# Nanobody side chains at the ElfD interface

The site on ElfD, a putative fimbrial chaperone protein, posed a problem of mixed chemistry. A glycine-rich loop offered little side-chain surface to grip, while the neighbouring strands and loops interspersed hydrophobic residues with arginines and glutamates. A nanobody (VHH) had to cover this surface without stranding a charge or a backbone hydrogen-bonding group.

Target sequence: MRLLPIMFLLAAFSSYSEAKAGGVGLSVTRMVYLSSVNQASLSLRNTNKSDPFLIQSWIENEQGERSNDFVITPPLFVLKPSSENALKVIFSGKPKYKDRETLYWLTAKAIPQTTEDTHKSVLHFASASRIKLIYRPAELSAQADKAWKLITGELHYNRLILKNPTPYYITLIELNVDGKTVKPRMLAPKSETELEGEFPLAKQFSYRTINDYGAWTAEVTQQLKSY

Starting nanobody: QVQLVESGGGLVQAGGSLRLSCAASGFTYTPVAAAWYRQAPGKEREWVAAILLVFGTTKYADSVKGRFTISRDNAKNTVYLQMNSLKPEDTAVYYCYVESQDAYWGQGTQVTVSA

Predicted complex (target, then binder):
Amino acid sequence: MRLLPIMFLLAAFSSYSEAKAGGVGLSVTRMVYLSSVNQASLSLRNTNKSDPFLIQSWIENEQGERSNDFVITPPLFVLKPSSENALKVIFSGKPKYKDRETLYWLTAKAIPQTTEDTHKSVLHFASASRIKLIYRPAELSAQADKAWKLITGELHYNRLILKNPTPYYITLIELNVDGKTVKPRMLAPKSETELEGEFPLAKQFSYRTINDYGAWTAEVTQQLKSY
Amino acid sequence: QVQLVESGGGLVQAGGSLRLSCAASGFTYTPVAAAWYRQAPGKEREWVAAILLVFGTTKYADSVKGRFTISRDNAKNTVYLQMNSLKPEDTAVYYCYVESQDAYWGQGTQVTVSA
């Protein structure tokens, strides 16, 4: 009777190590561009150890249409393996508003640029990251770190309207009406937004926001004004 | 349609360890950042740890530094929280958070640490 040798497949402890294949990513989840600066920058990193990526970057307006209000430089370049580079973002348009923020979208697309044909037909995908680019007039002081507390709500019969009286975009990440979760949303400056659904006899709402640095704010609870 | 599926919660004795996982799918744009939040009964939801998914840069709340490690496997679109030296104060529902163009939450997984 002969026993076959057991093949020991030692899984390397590093098999769960971070960033094995690597890819291209941004250094921030959003960018605030102050009208008082001449430029802003963010970083791109390629953590792939062997493959370069062609980076294509552009700006769109709030509606998702290509916009020339900003210049991104370089708009097209090769990001080498294991390297980092900066994008410069320069406002070159005319401000849409002097009394409130304007929303844009910054997209960075990474296209693998391998010249070897080994397995290129298996998994050869471009990827893109898209972040908020918020233009802030210099007249708007650093009150943005306090403005998020100022959202109000009105109940008209069973319709609930959130009001953003501030000149800032306020991104909600938690929203509850009388303790029940409601779909959160971004509130435009000086705007009113009707929430989906019906809220009969609702008394209060609570929310949290994301600040300029991508951090969550504390919870705010507000009473609803009934009409 | 974005989905975040959390797993790895449960009951553990103080001093023990757990590993939470958050599998992400359905994104149009590549996620940029992920985080873990937790909420204890009667408390506000609090931030625990965050990671830039490509950069690998991490940040931790002071209450978990040196005990918890956030990590990811980008090939599997999965974010992890390794929780060591668990204390009863760590008892909470733990939520995965992923940011791409928009912000997304998981449904949460319960972690209970007995004395």

All structures and changes in binding described here were computed, and none was measured in the laboratory. Numbering runs sequentially along each chain, not by an antibody scheme. Mutations always refer to the nanobody, and each design was compared with the parent sequence, the best one up to that point.

In the starting model, CDR1 lay against target Ala128, Arg130 and Thr29, CDR2 covered target Val24 to Ser27, and CDR3 reached target Arg30 and Arg130. The nanobody framework added salt bridges and packed on target Trp216.

## CDR2 and CDR3 contacts

Leu52Phe/Tyr97His/Glu99Val made the modelled interaction much weaker. In the parent, Leu52 had packed on target Ser27 and Tyr97 on target Trp216, while Glu99 had touched target Thr29 and formed a salt bridge with target Arg30. Valine cannot pair with that charge, a plausible cost, but the design had no reliable pose and the three mutations could not be separated.

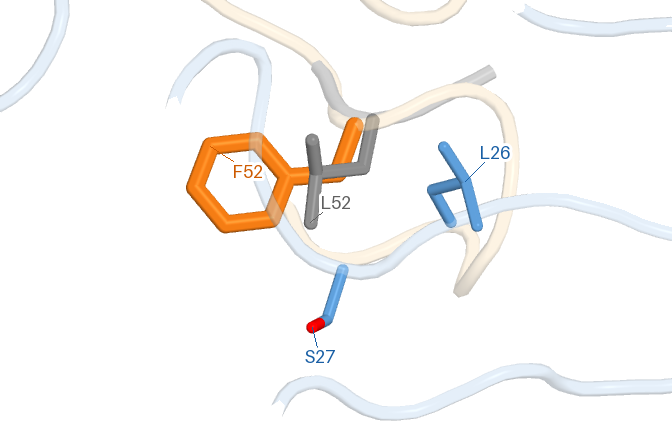
Leu52Phe laid onto the parent's pose near target Leu26 and Ser27, with the old side chain gray, the new one orange and target residues blue. Each close-up shows one of several predicted models, with close polar atoms joined by dashes; the text goes by what most predictions agree on, which may be fewer bonds.

With Ala103Ile, the modelled interaction grew stronger. The CDR3 alanine had only grazed target Ile173 and Ile210, whereas isoleucine packed against Ile173, probably because its longer hydrocarbon side chain could reach this hydrophobic patch. Elsewhere, nanobody Val54 gained contact with target Thr47, and Gln101 lost its packing on target Trp105 and its hydrogen bond to target Arg130. This design became the parent sequence.

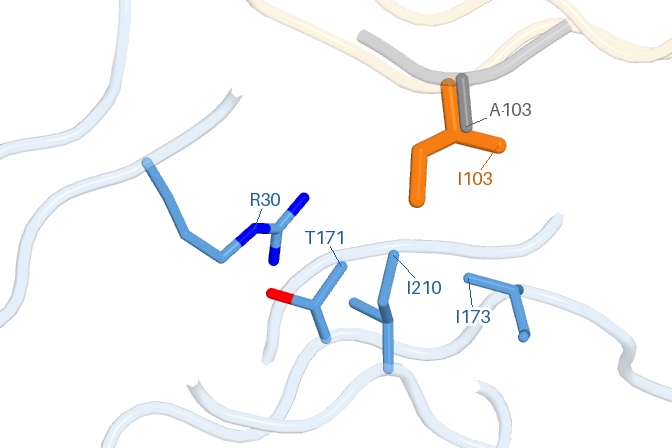
Ala103Ile beside target Arg30, Thr171, Ile173 and Ile210.

Phe55Met/Ile103Thr weakened the modelled interaction sharply. Phe55 in CDR2 had covered target Gly25 to Ser27, Ser43 to Arg45 and Glu84, with a backbone hydrogen bond to that arginine. Methionine exchanged the ring for a flexible chain, and threonine put a hydroxyl where Ile103 had met target Ile173. Either could have hurt, and no dependable pose emerged to distinguish them.

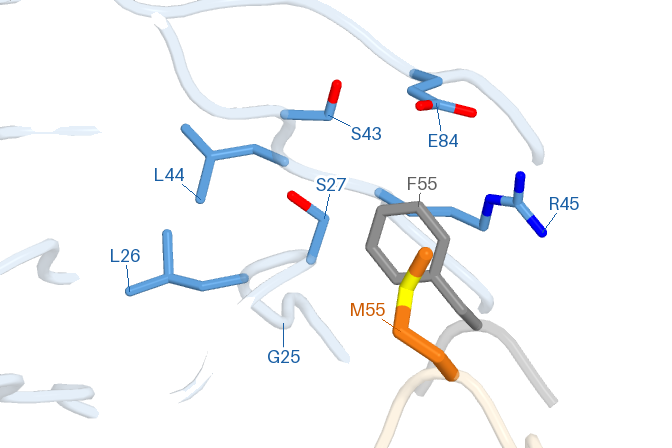
Phe55Met with target Gly25 to Ser27, Ser43 to Arg45 and Glu84.

Leu52Phe/Phe55Leu/Gln101Glu gave a stronger modelled interaction. Phe52 kept the contact with target Ser27 and added target Val28. Leu55 covered less than the ring had, but retained target Gly25, Leu26, Ser27 and Arg45. Glu101 still packed on target Arg130 and now made a backbone-to-backbone hydrogen bond with it. An acid should suit an arginine neighbour, although no salt bridge appeared. Nanobody Val54 also traded target Thr47 for Gly23, and Thr30 lost one hydrogen bond to the backbone of target Ala128. No single mutation could be credited, and all three entered the parent sequence.

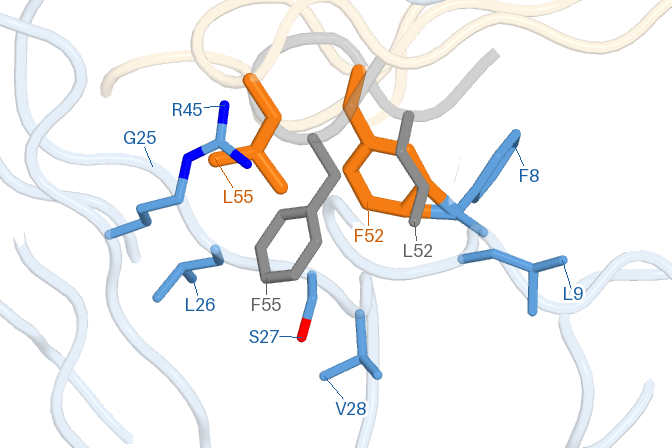
Phe55Leu and Leu52Phe near target Gly25 to Val28 and Arg45.

Phe52Lys/Thr57Tyr/Ile103Phe left the modelled interaction far weaker. Lys52 gave up the packing on target Ser27 and Val28, and position 57 had no consistent contact as either residue. Phe103 touched more of the target, adding Thr171 and Pro184 to Ile173 and Ile210, but the pose moved and nanobody Tyr37 lost its hydrogen bond to target Trp216. The charge at 52 or the bulk at 103 may have displaced the nanobody. The parent was kept.

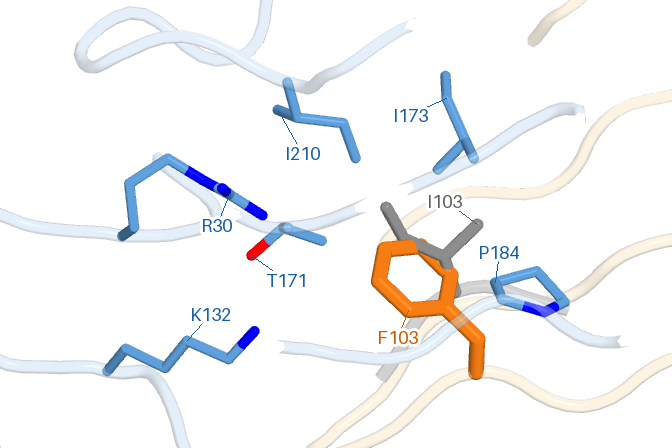
Ile103Phe among target Thr171, Ile173, Pro184 and Ile210.

## CDR1 and the neighbouring loops

The modelled interaction was much weaker for Tyr29Arg/Thr57Leu. Tyr29 had rested on target Ala128 and Arg130, while Thr57 had made no steady contact. Replacing the ring with a positive charge beside an arginine could have caused repulsion, but this remained a conjecture because the complex could not be placed with confidence.

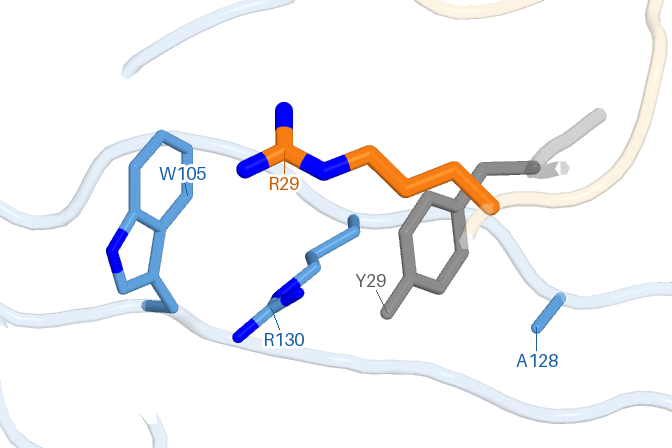
Tyr29Arg near target Trp105, Ala128 and Arg130.

Val54Gly/Glu101Met/Ile103Asp also weakened the modelled interaction greatly. It removed the valine side chain that had covered target Gly23 to Gly25, took away the acid beside target Arg130, and put a carboxylate at the position facing target Ile173 and Ile210. Each was a chemically plausible liability, and without a trustworthy pose none could be singled out.

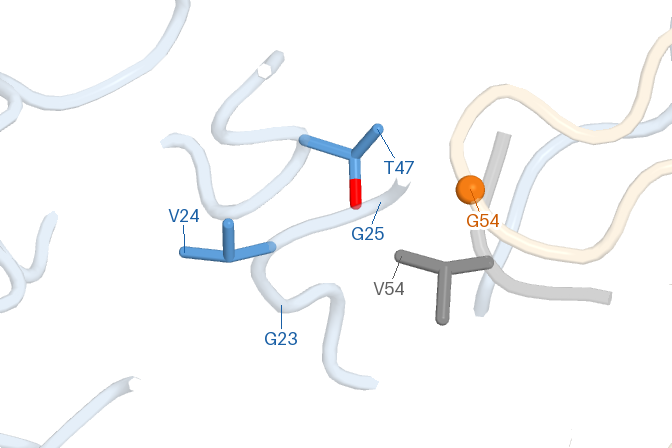
Val54Gly laid onto the parent's pose beside target Gly23, Val24, Gly25 and Thr47.

For Ala33Val/Phe52Asn/Leu55Lys, the modelled interaction fell far below the parent's. Ala33 had brushed target Thr29, and valine made no lasting contact. Asn52 replaced ring packing with a hydrogen bond to the backbone of target Ser27. Lys55 touched target Phe13 and Ser27 but let go of Gly25, Leu26 and Arg45. The pose shifted, and nanobody Val32 left target Leu26, suggesting that two polar residues in CDR2 held this loop poorly.

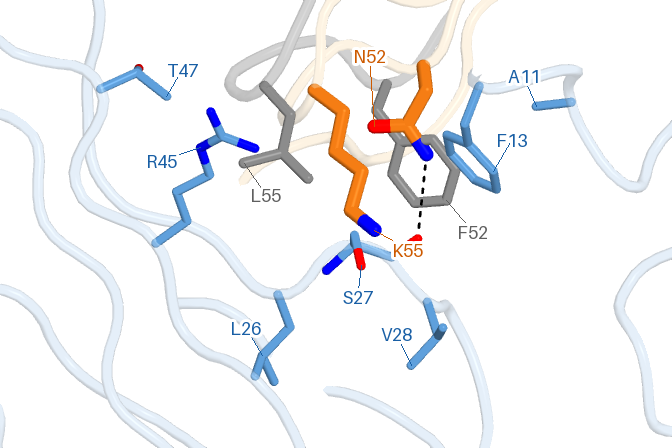
Leu55Lys and Phe52Asn with target Phe13, Leu26, Ser27, Val28 and Arg45.

Tyr29Trp/Thr30Asn/Ile103Thr produced a far weaker modelled interaction. In the parent, Tyr29 had packed on target Ala128 and Arg130, and the Thr30 backbone had hydrogen-bonded to target Ala128 and Ser129. A larger ring and the loss of threonine's branching might have disturbed that arrangement, while Thr103 again brought polarity to the target's isoleucine patch. No reliable pose was available to test these ideas.

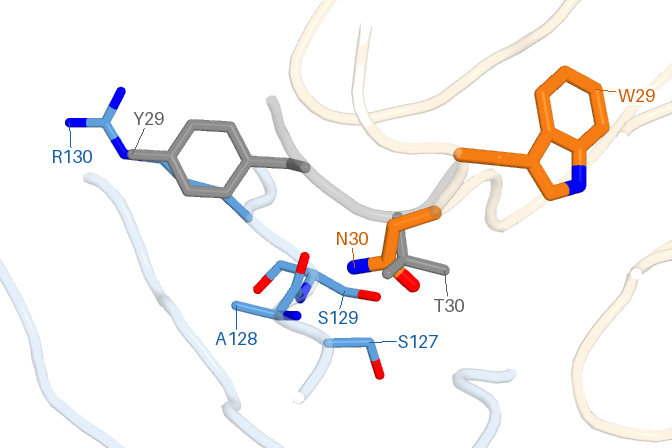
Thr30Asn and Tyr29Trp laid onto the parent's pose along target Ser127 to Arg130.

Val32Ile/Ala33Leu strengthened the modelled interaction. Ile32 packed on target Leu26 and Thr29, as valine had, and Leu33 stayed as marginal to target Thr29 as alanine. Nanobody Thr30 regained its hydrogen bond to the backbone of target Ala128 and lost the one to Ser129. The contacts did little to explain the gain, though the larger side chains may have filled space better or steadied CDR1. Both mutations were carried into the parent sequence.

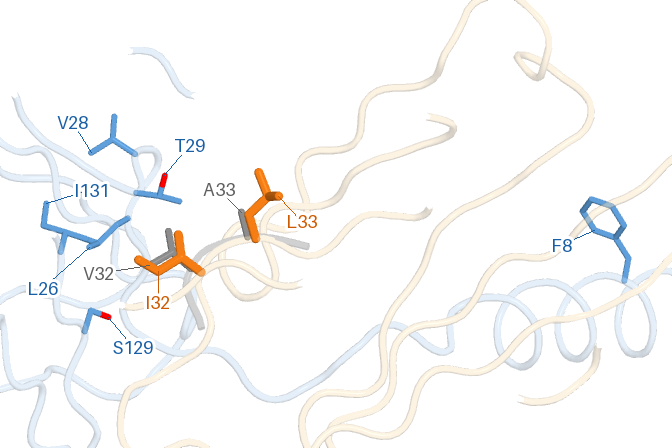
Val32Ile and Ala33Leu near target Leu26, Val28, Thr29 and Ile131.

## The target's Gly23 to Ser27 loop

Tyr29Asn/Phe52Asn made the modelled interaction much weaker. Asn29 still touched target Arg130, but lacked tyrosine's hydrogen bond to it and its packing on target Ala128. Asn52 left target Ser27 and only skimmed Leu26. In the altered pose, nanobody Ile32 and Leu55 both lost target Leu26, so removing the two rings appeared to loosen neighbouring contacts as well.

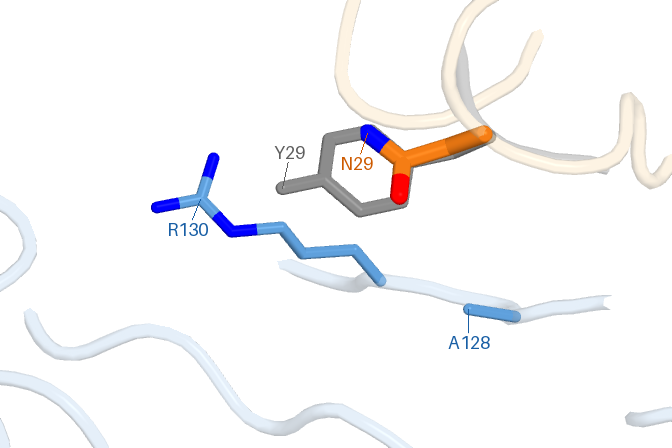
Tyr29Asn beside target Ala128 and Arg130.

Phe52Asn alone was enough to weaken the modelled interaction severely. Asparagine hydrogen-bonded to the backbone of target Ser27, where the ring had packed. The pose shifted: nanobody Tyr97 and Ile103 gained target Ile173 and Ile210, respectively, but Ile32, Val54 and Leu55 lost target Leu26, Gly23 and Gly25. Nonpolar bulk at 52 therefore seemed to seat the surrounding residues in a way that a hydrogen bond could not.

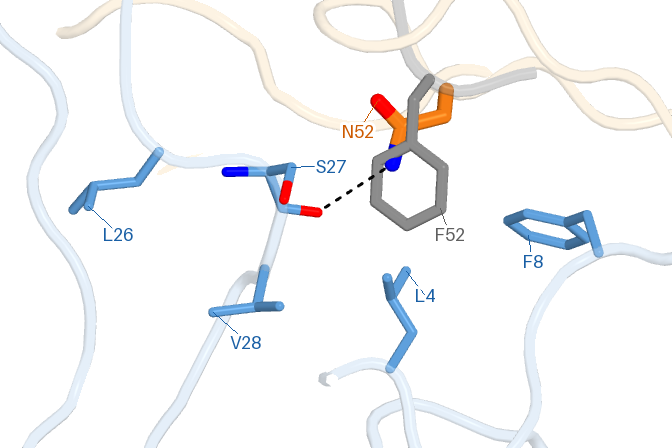
Phe52Asn near target Leu26, Ser27 and Val28.

Leu55Asn gave a weaker modelled interaction. Leucine had packed on target Gly25, Leu26, Ser27 and Arg45, whereas asparagine only grazed the last two. Nanobody Val54 moved from target Gly23 and Val24 to target Arg45, and Glu101 lost its backbone hydrogen bond with target Arg130. Since the two residues are similar in size, polarity was the likely cause.

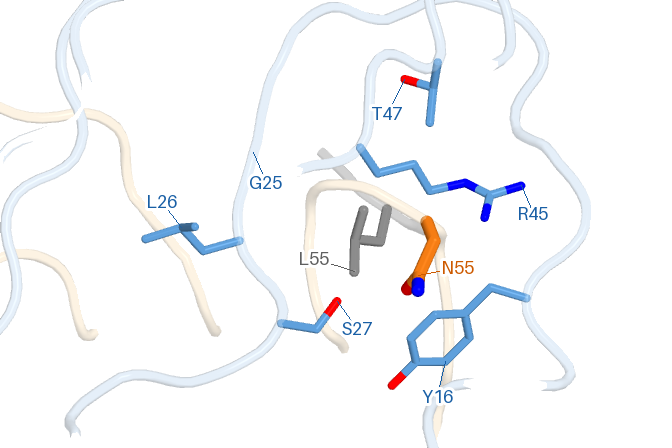
Leu55Asn with target Gly25, Leu26, Ser27 and Arg45.

Val54Ile left the modelled interaction essentially unchanged. Although the pose moved, isoleucine covered target Gly23, Val24 and Gly25 just as valine had. The extra carbon apparently fitted without finding a new partner, and the parent kept Val54.

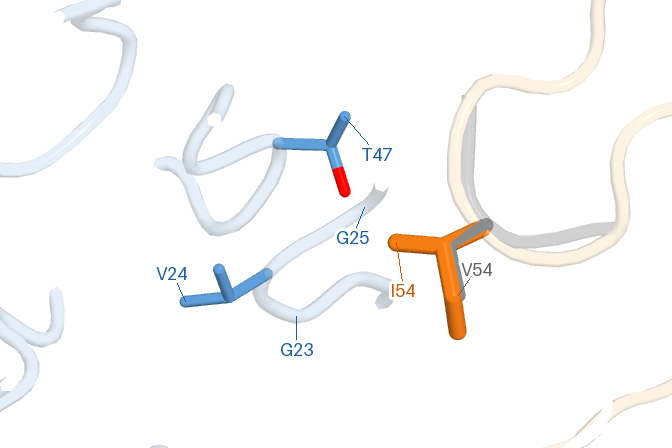
Val54Ile against target Gly23, Val24 and Gly25.

## CDR1 between the target's loop and strand

A much weaker modelled interaction followed Ile32Thr/Tyr97Leu. Ile32 had packed on target Leu26 and Thr29, while Tyr97 had only lightly touched target Ile173, Ile210 and Trp216. A hydroxyl at 32 may have suited the leucine poorly, or the ring at 97 may have supported the nanobody's own structure. The pose was too uncertain to tell.

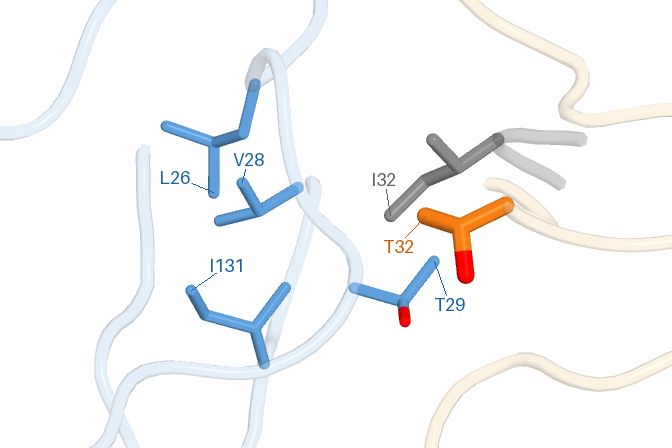
Ile32Thr near target Leu26, Val28, Thr29 and Ile131.

Thr30Val/Leu33Gly/Phe52Asn weakened the modelled interaction by a wide margin. Val30 kept the backbone-to-backbone hydrogen bond with target Ala128 and packed on target Ser127 and Ala128, but lost threonine's second hydrogen bond. Gly33 lost the faint contact with target Thr29, and Asn52 again bonded to the backbone of target Ser27. As the pose shifted, nanobody Tyr37 lost its hydrogen bond to target Trp216, and Glu44 its salt bridge to target Arg208. Because Phe52Asn had been so costly alone, the result said little about the other two mutations.

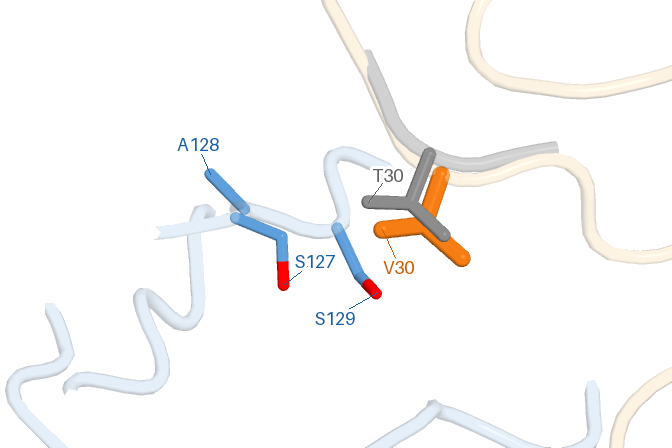
Thr30Val along target Ser127, Ala128 and Ser129.

## The interface as a whole

The best design carried Val32Ile/Ala33Leu/Leu52Phe/Phe55Leu/Gln101Glu/Ala103Ile. Its modelled interaction was far stronger than that of the starting nanobody, and its interface was predicted with confidence.

Final sequence: QVQLVESGGGLVQAGGSLRLSCAASGFTYTPILAAWYRQAPGKEREWVAAIFLVLGTTKYADSVKGRFTISRDNAKNTVYLQMNSLKPEDTAVYYCYVESEDIYWGQGTQVTVSA

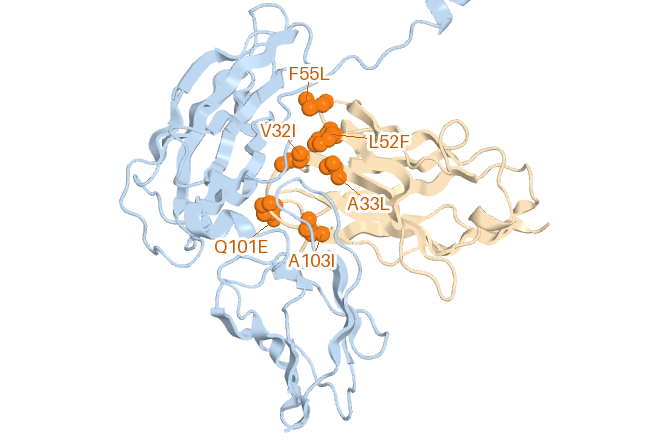
The final complex, with the target pale blue, the nanobody pale orange and the side chains that differ from the start shown as orange spheres.

The predictions favored nonpolar cover over the target's Gly23 to Thr29 stretch, supplied by nanobody Ile32, Phe52, Leu55 and either valine or isoleucine at 54. They also favored isoleucine over alanine at 103, facing target Ile173. These preferences were best established at 52, 55 and 103, where single mutations isolated an effect.

Around those contacts, the best model retained nanobody Tyr29, Thr30 and Glu101 against target Ala128 and Arg130. Salt bridges joined nanobody Glu99, Glu44 and Arg45 to target Arg30, Arg208 and Glu174, respectively. Nanobody Tyr37 and Trp105 packed on target Trp216. None of these residues was mutated alone, so their individual worth remained uncertain.

The predictions argued most clearly against asparagine at 52 or 55. With less certainty, since other mutations accompanied them, they disfavored lysine at those positions, polar residues at 32 or 103, and replacing Tyr29. They gave no reason to trade the nonpolar packing on the target's glycine-rich loop for a new hydrogen bond.